# Side chains at the interface of a minibinder and RepL

The target is the replication/maintenance protein RepL from Staphylococcus.

Target sequence: MISIKDYNDLNTELRDTYDIEKREVFFWGAFMLESLELLSKLKLTSVELRTLLFLCSKIGTDDNIIYIKQTTISKELNLDKSNLSKAIKNLKQLGLIVKVTNGYMINPNLIYKGKKEMKKIREMHQFFEEKMDYDPDKTLEFGFYQKIR

Starting minibinder: PSFDEFGLSDERERALYEMIDIALDKSLSNEEKVRRVKKLLDDNPKIFKSISLPVFIYVLAYILQNGVDTDVIYSIIALILDLMRS

The two are predicted to dock like this:
């Protein structure tokens, strides 16, 4: 969760040149790059990485949701169902995805597809956080998106 | 793979197809794949900087599904990061 105070404190150099909506859009772009860096360091298993990237490639505009069943993912990726189930569990524990009705939602700090509308983006983060099964020992903390619980 | 849903220019599509061709070339070692992708990015920085993250994720997913070693994937991610930060 990002407050206006926290945003302003972190991005003092940017406050003077942009309105708050433009600063937040610029700020979100930086999050996506740091999220890609995080992925490069995680060294996910092949099954985990294939599953995550497949889901990311299919996200819906403005909601980051993929309406798909595990059985369909297993079939599309030619993956063993047990290995896929374990991979999805780990991706959820890391905070990269959450289970939603009829599908999965990708953490908007990792990737976002849609219009750069500050209110919609904040609502998406709040919705994701509400669904996340946070575990302080396993759940990742994204860079500028710190302490979202 | 089709890029129709992304509405890319021919220039961007050709660049991405070349990246895919390098990554899927079974005659190349993992190290040589990475070296050639680096050269491709270095030779075409403005084109690749104009490509959004979702398009890169789509390309990486395609490459990985076709059996490319995850070490190559992580190396390409690092190269993309270096480019975007330059």
């Amino acid at each position: 969760m990002i407050s206006i105070k926290d945003y302003n404190d972190l991005n003092t150099e940017l406050r003077d040149t942009y309105d708050i909506e433009k600063r937040e859009v610029f700020f979100w772009g930086a999050f996506m790059l740091e999220s890609l860096e995080l992925l490069s360091k995680l060294k996910l298993t092949s099954v985990e990485l294939r599953t995550l990237l497949f889901l990311c490639s299919k996200i819906g505009t403005d909601d980051n949701i993929i309406y798909i069943k595990q059985t369909t993912i297993s079939k599309e990726l030619n993956l063993d169902k047990s290995n896929l189930s374990k991979a999805i569990k780990n991706l959820k524990q890391l905070g990269l995805i959450v289970k939603v009705t009829n599908g999965y939602m990708i953490n908007p700090n990792l990737i976002y597809k849609g219009k750069k509308e500050m209110k919609k983006i904040r609502e998406m983060h709040q919705f994701f956080e509400e669904k996340m099964d946070y575990d302080p020992d396993k759940t990742l903390e994204f860079g500028f998106y710190q302490k979202i619980r | 793979p089709s890029f129709d849903e992304f509405g890319l220019s021919d220039e961007r599509e050709r660049a991405l197809y070349e990246m895919i061709d390098i990554a899927l070339d079974k005659s190349l070692s993992n190290e040589e794949k990475v070296r050639r992708v680096k050269k491709l990015l270095d030779d075409n920085p403005k084109i690749f900087k104009s490509i959004s993250l979702p398009v890169f994720i789509y390309v990486l997913a395609y490459i990985l599904q076709n059996g490319v070693d995850t070490d190559v994937i992580y190396s390409i991610i690092a190269l993309i990061l270096d480019l975007m930060r330059s």

All structures and outcomes described here come from computation, and none was measured in an experiment.

## Tyr74 and its surroundings

The first trial combined Y58S and Y74W, and the predicted effect was negative. Tyr58, on the binder's helix 4, had only grazed target Ser57. Tyr74, on helix 5, had lain against the target's Leu39, Ser40, Lys43 and Leu49 and hydrogen-bonded to the backbone of its Leu44. The variant could not be placed reliably, so the starting design remained the current lead.

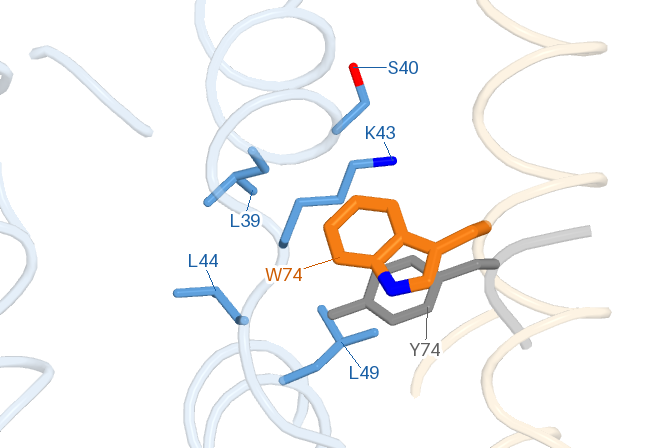
Y74W beside target Leu39, Ser40, Lys43, Leu44 and Leu49, with the old side chain in gray, the new one in orange and the target's residues in blue. Throughout, dashed lines are the polar contacts of just the one model drawn; some don't hold up in repeat predictions, and the text doesn't count them.

Next came I73K, Y74W, L81F and R85E together, a set computed to be unfavorable. Ile73 had touched target Leu49, Leu81 had met target Leu36 and Glu37, and Arg85 had formed a salt bridge with Glu37. No dependable pose emerged. Burying a lysine or facing one acid with another could each be costly, but neither was tested alone.

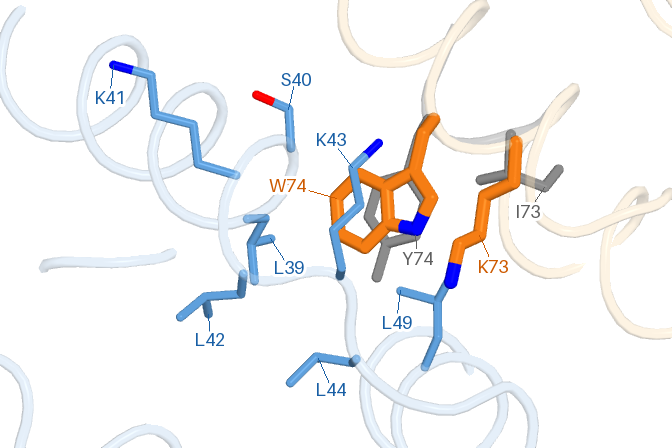
Y74W and I73K, overlaid on the earlier pose, near target Leu39 through Leu44 and Leu49.

Y74W by itself was predicted to destabilize the complex. It again left the binding mode uncertain, so it could have accounted for both earlier losses. The larger indole probably fitted poorly where the tyrosine had reached the target's backbone.

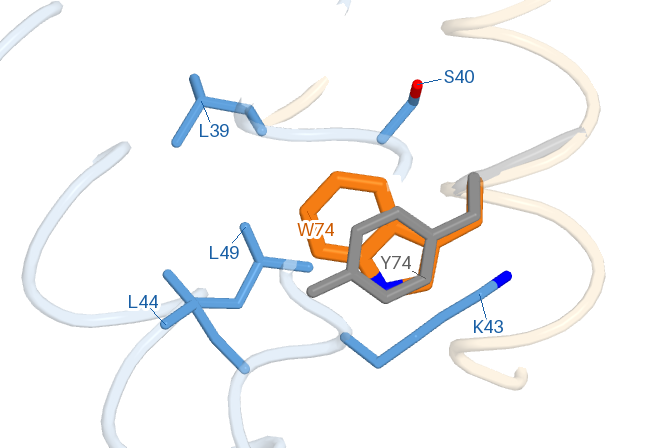
Y74W, overlaid on the earlier pose, among target Leu39, Ser40, Lys43, Leu44 and Leu49.

## The faces of helices 4 and 5

Pairing P54H with L81A gave a predicted gain. Pro54, on helix 4, had rested on target Ile111, whereas histidine just brushed target Lys113. Ala81 kept the contact with target Glu37 and exchanged Leu36 for Leu33. These modest shifts did not explain the gain or reveal which replacement supplied it. Both were carried into the current lead.

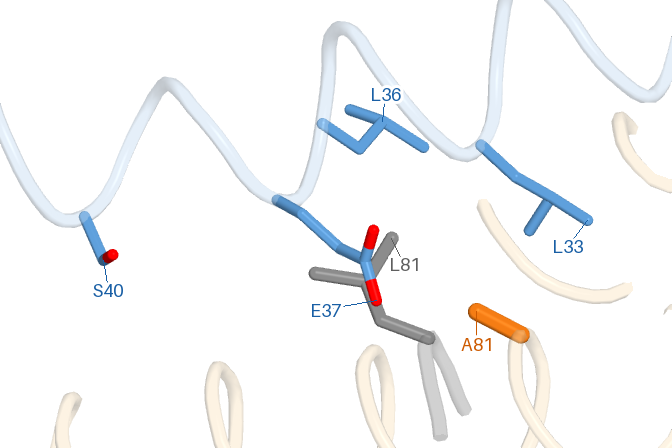
L81A facing target Leu33, Leu36, Glu37 and Ser40.

Y74F was predicted to impair binding severely. In the current lead, Tyr74 sat against target Leu39, Ser40 and Leu49, and removing only its hydroxyl left no trustworthy pose. That suggested a need for a polar group on the ring, although this lead's model lacked the earlier hydrogen bond.

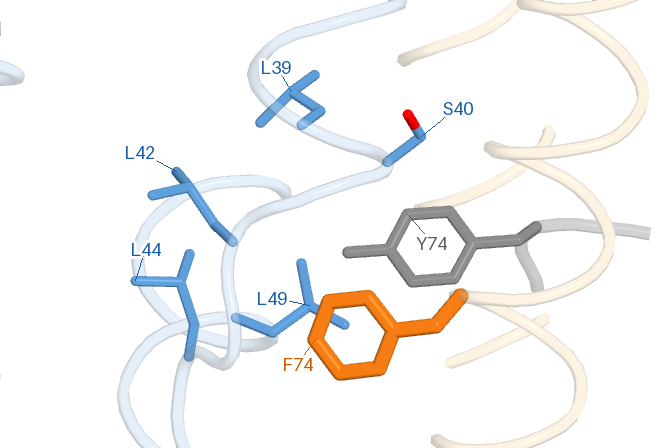
Y74F with target Leu39, Ser40, Leu42, Leu44 and Leu49.

A large predicted loss followed Q65T. Gln65, on helix 4, had hydrogen-bonded to the backbone of target Glu76 and touched target Leu77. The variant's placement was unresolved, perhaps because threonine is too short to reach them and less suited to a helix.

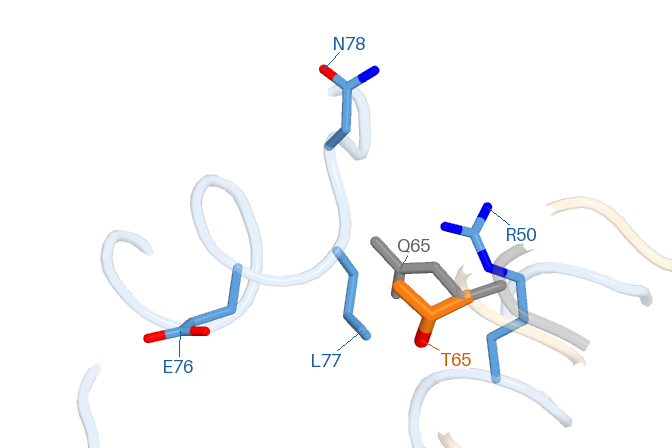
Q65T near target Arg50, Glu76, Leu77 and Asn78.

Y74I with I77V was computed to be highly unfavorable. The pair removed the ring at position 74 and shortened the binder's Ile77, which had leaned on target Leu36. With no convincing complex to inspect, their shares of the loss could not be separated.

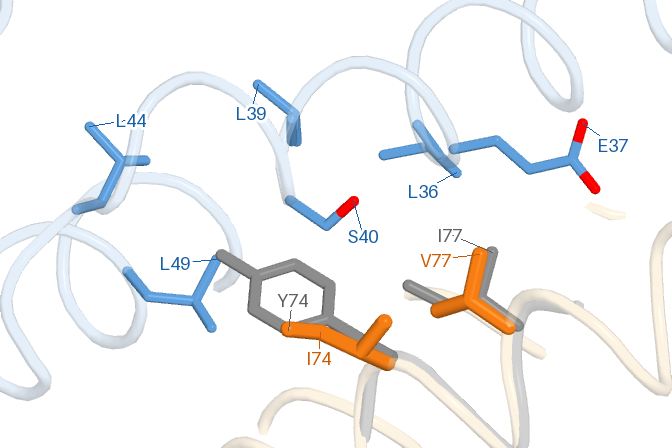
Y74I and I77V, overlaid on the earlier pose, beside target Leu36, Leu39, Ser40 and Leu49.

For A61M with Y74E, the predicted effect was strongly negative. Ala61, on helix 4, had fitted against target Leu53, where methionine may have lacked room, while glutamate brought a charge toward the leucines around Tyr74. Either might explain why no clear pose was found.

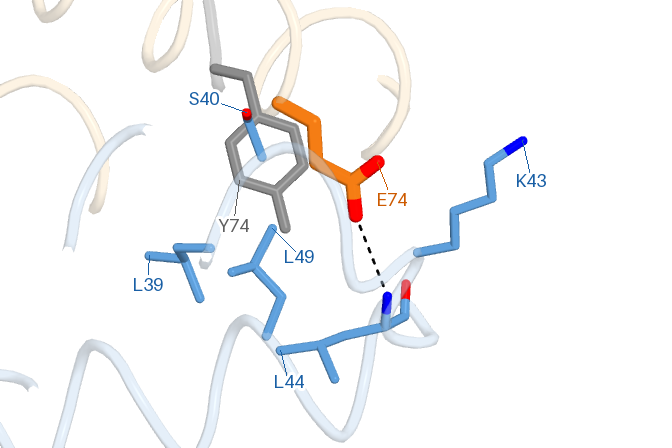
Y74E among target Leu39, Ser40, Lys43, Leu44 and Leu49.

The single replacement I57N was predicted to destabilize the complex greatly. Ile57, on helix 4, had nestled against target Leu36, Cys56 and Ser57, and the asparagine variant had no well-defined position on the target. A polar amide probably could not pay for its burial in this largely nonpolar patch.

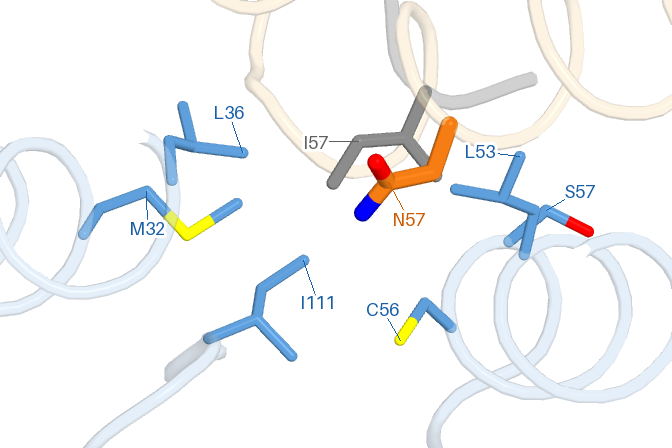
I57N surrounded by target Met32, Leu36, Leu53, Cys56, Ser57 and Ile111.

L64Y and Q65M together brought a steep predicted loss. Leu64, on helix 4, had contacted target Leu49 and Arg50. Tyrosine added bulk there, and methionine removed the amide of Gln65. The resulting pose was too uncertain to implicate either one.

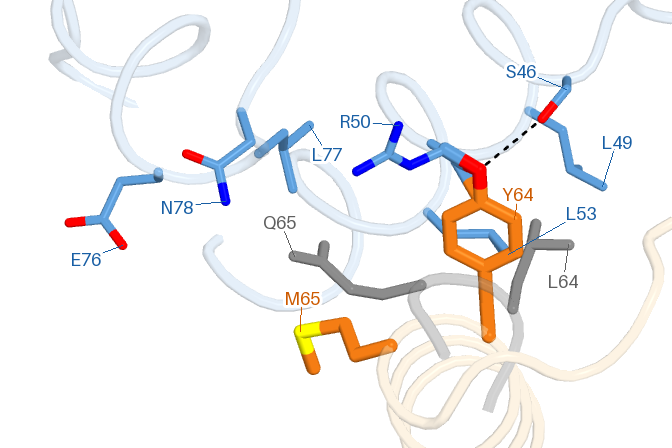
L64Y and Q65M near target Leu49, Arg50, Leu53, Glu76 and Leu77.

The combination of P1I, I80L, A81L and M84F was predicted to improve binding substantially. Position 1, in a loop, had no lasting target contact before or after. On helix 5, Ile80 had skimmed target Leu33, while Leu80 settled on target Leu36. The restored Leu81 also moved from Leu33 to Leu36, keeping Glu37, and Phe84 covered target Met32 and Leu36 where methionine had met Leu33.

Elsewhere, His54 gained a hydrogen bond to the backbone of target Cys56 and a contact with target Ile59. Tyr74 left target Leu39 and Ser40 and hydrogen-bonded to the backbone of target Leu42. Fuller nonpolar burial around Leu36 was a plausible source of the gain, though no replacement was isolated. All four entered the current lead.

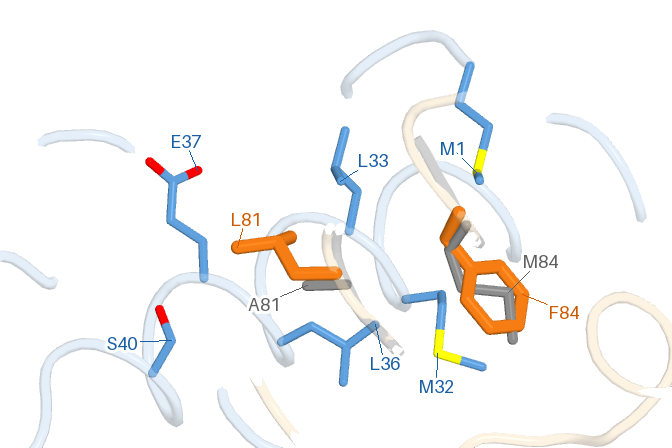
A81L and M84F, with the old binder overlaid on the new pose, against target Met32, Leu33, Leu36 and Glu37.

## Helix 4, from target Arg50 to Ile111

L64S was computed to be favorable. The leucine's packing against target Leu49 and Arg50 gave way to a hydrogen bond between the backbone of Ser64 and Arg50. The binder's Leu60 also reached target Leu53, while His54 lost its bond to target Cys56. The smaller side chain may have let the helix settle closer, and serine was kept in the current lead.

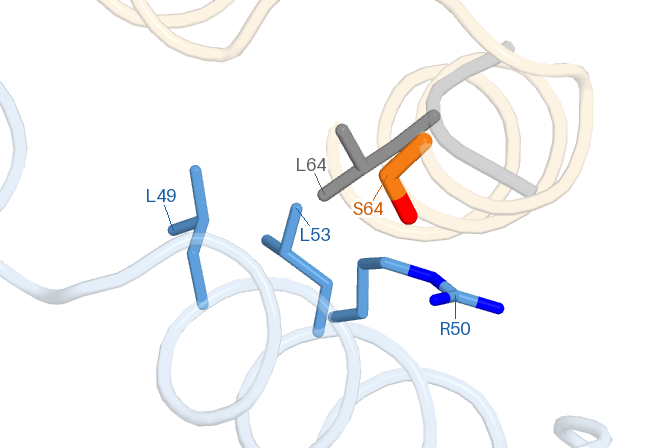
L64S beside target Leu49, Arg50 and Leu53.

With L53I, the predicted effect was negative. The binder's Leu53 had bridged target Met32 and Leu36, but isoleucine reached only Met32, and a new contact between Tyr74 and target Lys43 did not make up the difference. Branching nearer the backbone apparently gave the wrong shape for this spot.

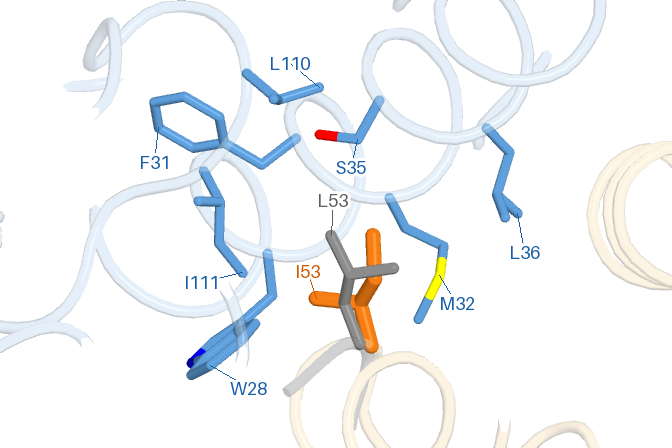
L53I near target Trp28, Phe31, Met32, Leu36 and Ile111.

The reversion H54P was predicted to leave binding essentially unchanged. Histidine had touched target Ser57, Ile111 and Lys113, whereas proline touched only Ile111. The additional contacts seemed to be worth little in this setting, and the current lead retained histidine.

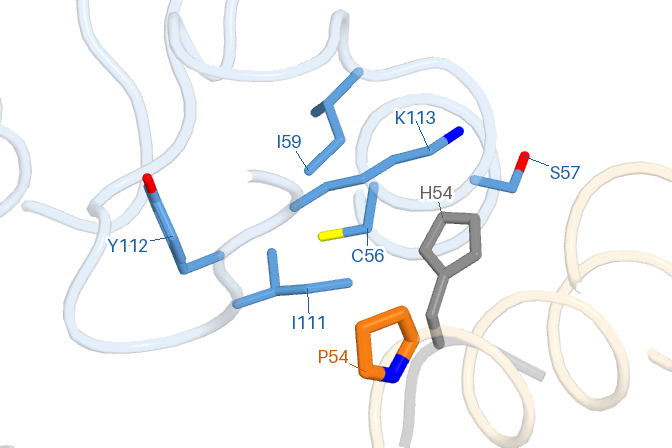
H54P with target Cys56, Ser57, Ile59, Ile111 and Lys113.

## The middle of helix 5

Y74H produced a predicted loss. Tyr74 had hydrogen-bonded to the backbones of target Leu42 and Leu44 and lain against Leu42 and Leu49. Histidine preserved the Leu44 bond and the Leu49 contact and added target Lys43, but lost Leu42. The binder's Thr70 gained a hydrogen bond to target Ser46. A shorter polar ring thus appeared to do only part of the job, consistent with a site that selects for both tyrosine's shape and its hydroxyl.

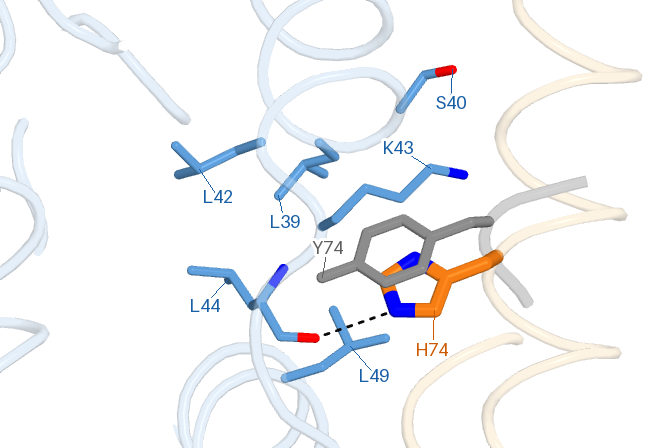
Y74H among target Leu39, Ser40, Leu42, Lys43, Leu44 and Leu49.

I77L was computed to be about neutral. Both side chains rested on target Leu39 and Ser40, and Tyr74 regained contact with those residues. Unlike position 53, this site seemed to accept either isomer. Isoleucine stayed.

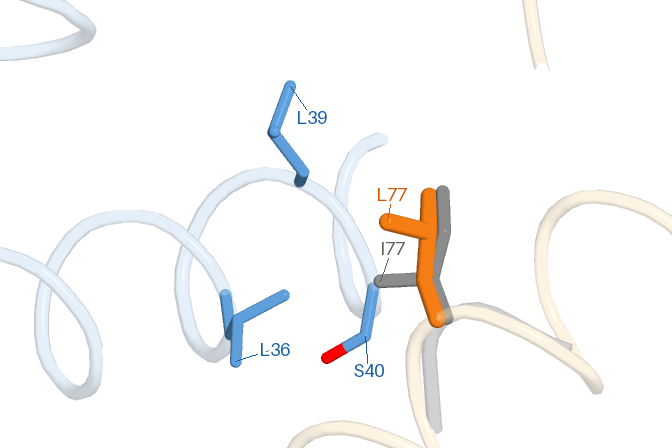
I77L facing target Leu36, Leu39 and Ser40.

## Across the nonpolar surface and its rim

Together, I51M, I57M, I77S and F84H were predicted to impair binding sharply. Ile51, in a loop, had hardly reached target Met32, while Ile57 had filled the space by target Leu53, Cys56 and Ile111. Serine and histidine made the packing positions 77 and 84 more polar. Weaker burial was a likely cause, but the variant yielded no reliable pose to check.

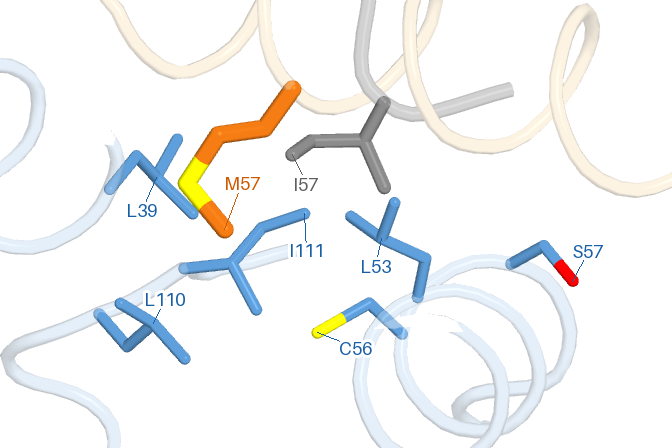
I57M near target Leu39, Leu53, Cys56, Ser57 and Ile111.

S64E was computed to be very unfavorable. Glutamate lay against target Arg50 and formed a salt bridge with it, in place of serine's backbone hydrogen bond. Since leucine had also done worse than serine, a small side chain probably mattered more here than a complementary charge.

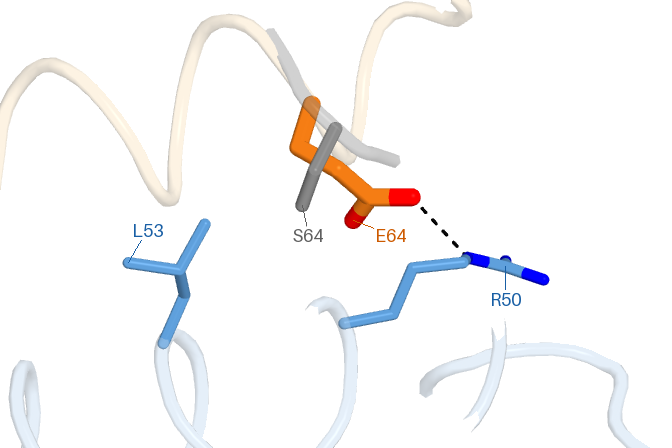
S64E beside target Arg50 and Leu53.

F56D, A61E, L80F and R85L, made together, led to a heavy predicted loss. Phe56, on helix 4, and Ala61 had covered target Met32 and Leu53, so both new acids faced nonpolar residues. The other replacements enlarged the side chain on target Leu36 and removed the means of pairing with target Glu37. No credible pose remained, and the cause could not be narrowed down.

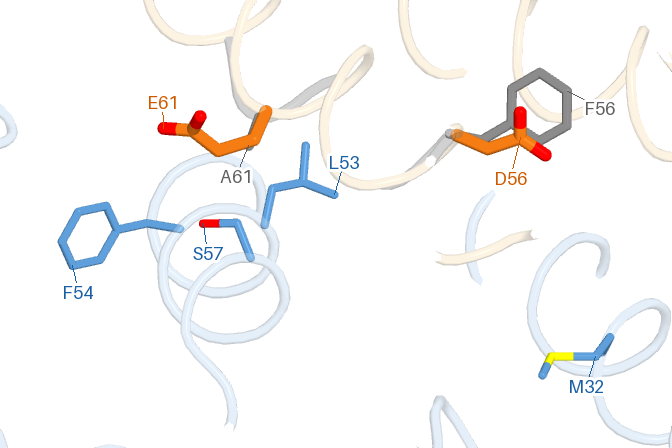
A61E and F56D near target Met32, Leu53, Phe54 and Ser57.

## What RepL asks of a binder

The best design was the one reached with L64S, which carried P1I, P54H, L64S, I80L and M84F relative to the start. Its interface was modelled with confidence, and it was predicted to bind far better than the starting design.

Final minibinder: ISFDEFGLSDERERALYEMIDIALDKSLSNEEKVRRVKKLLDDNPKIFKSISLHVFIYVLAYISQNGVDTDVIYSIIALLLDLFRS

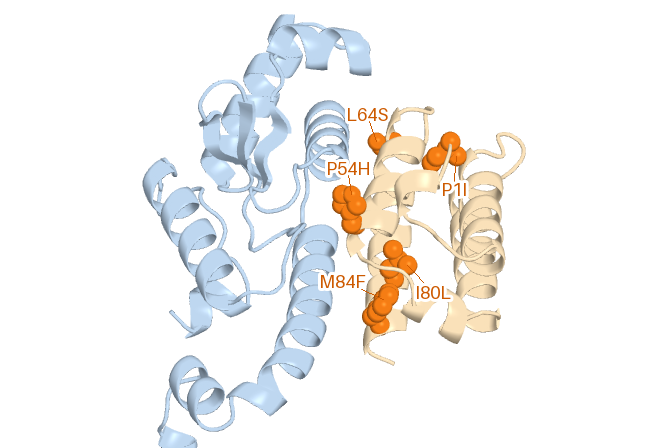
The final complex, with the target in pale blue, the binder in pale orange and the side chains that differ from the start as orange spheres.

The predictions favored a well-fitted nonpolar face on helices 4 and 5. The binder's Leu53, Phe56, Leu80, Leu81 and Phe84 covered the target's Met32 and Leu36 patch, while Ile57, Leu60 and Ala61 gathered around target Leu53. Single replacements supported leucine at 53 and a nonpolar residue at 57, whereas the evidence for Leu80 and Phe84 came only from combined changes. Position 77 accepted isoleucine or leucine, and position 54 histidine or proline.

Among polar groups, the predictions favored tyrosine at 74 to reach the backbone of the target's Leu42 to Leu44 loop, a small serine at 64 beside target Arg50, and glutamine at 65. Arg85 paired with target Glu37, though its value was never tested alone. They weighed against replacing Tyr74, even with another aromatic, against putting polar or charged groups into the nonpolar face, and against lengthening the side chain at 64 for the sake of a salt bridge.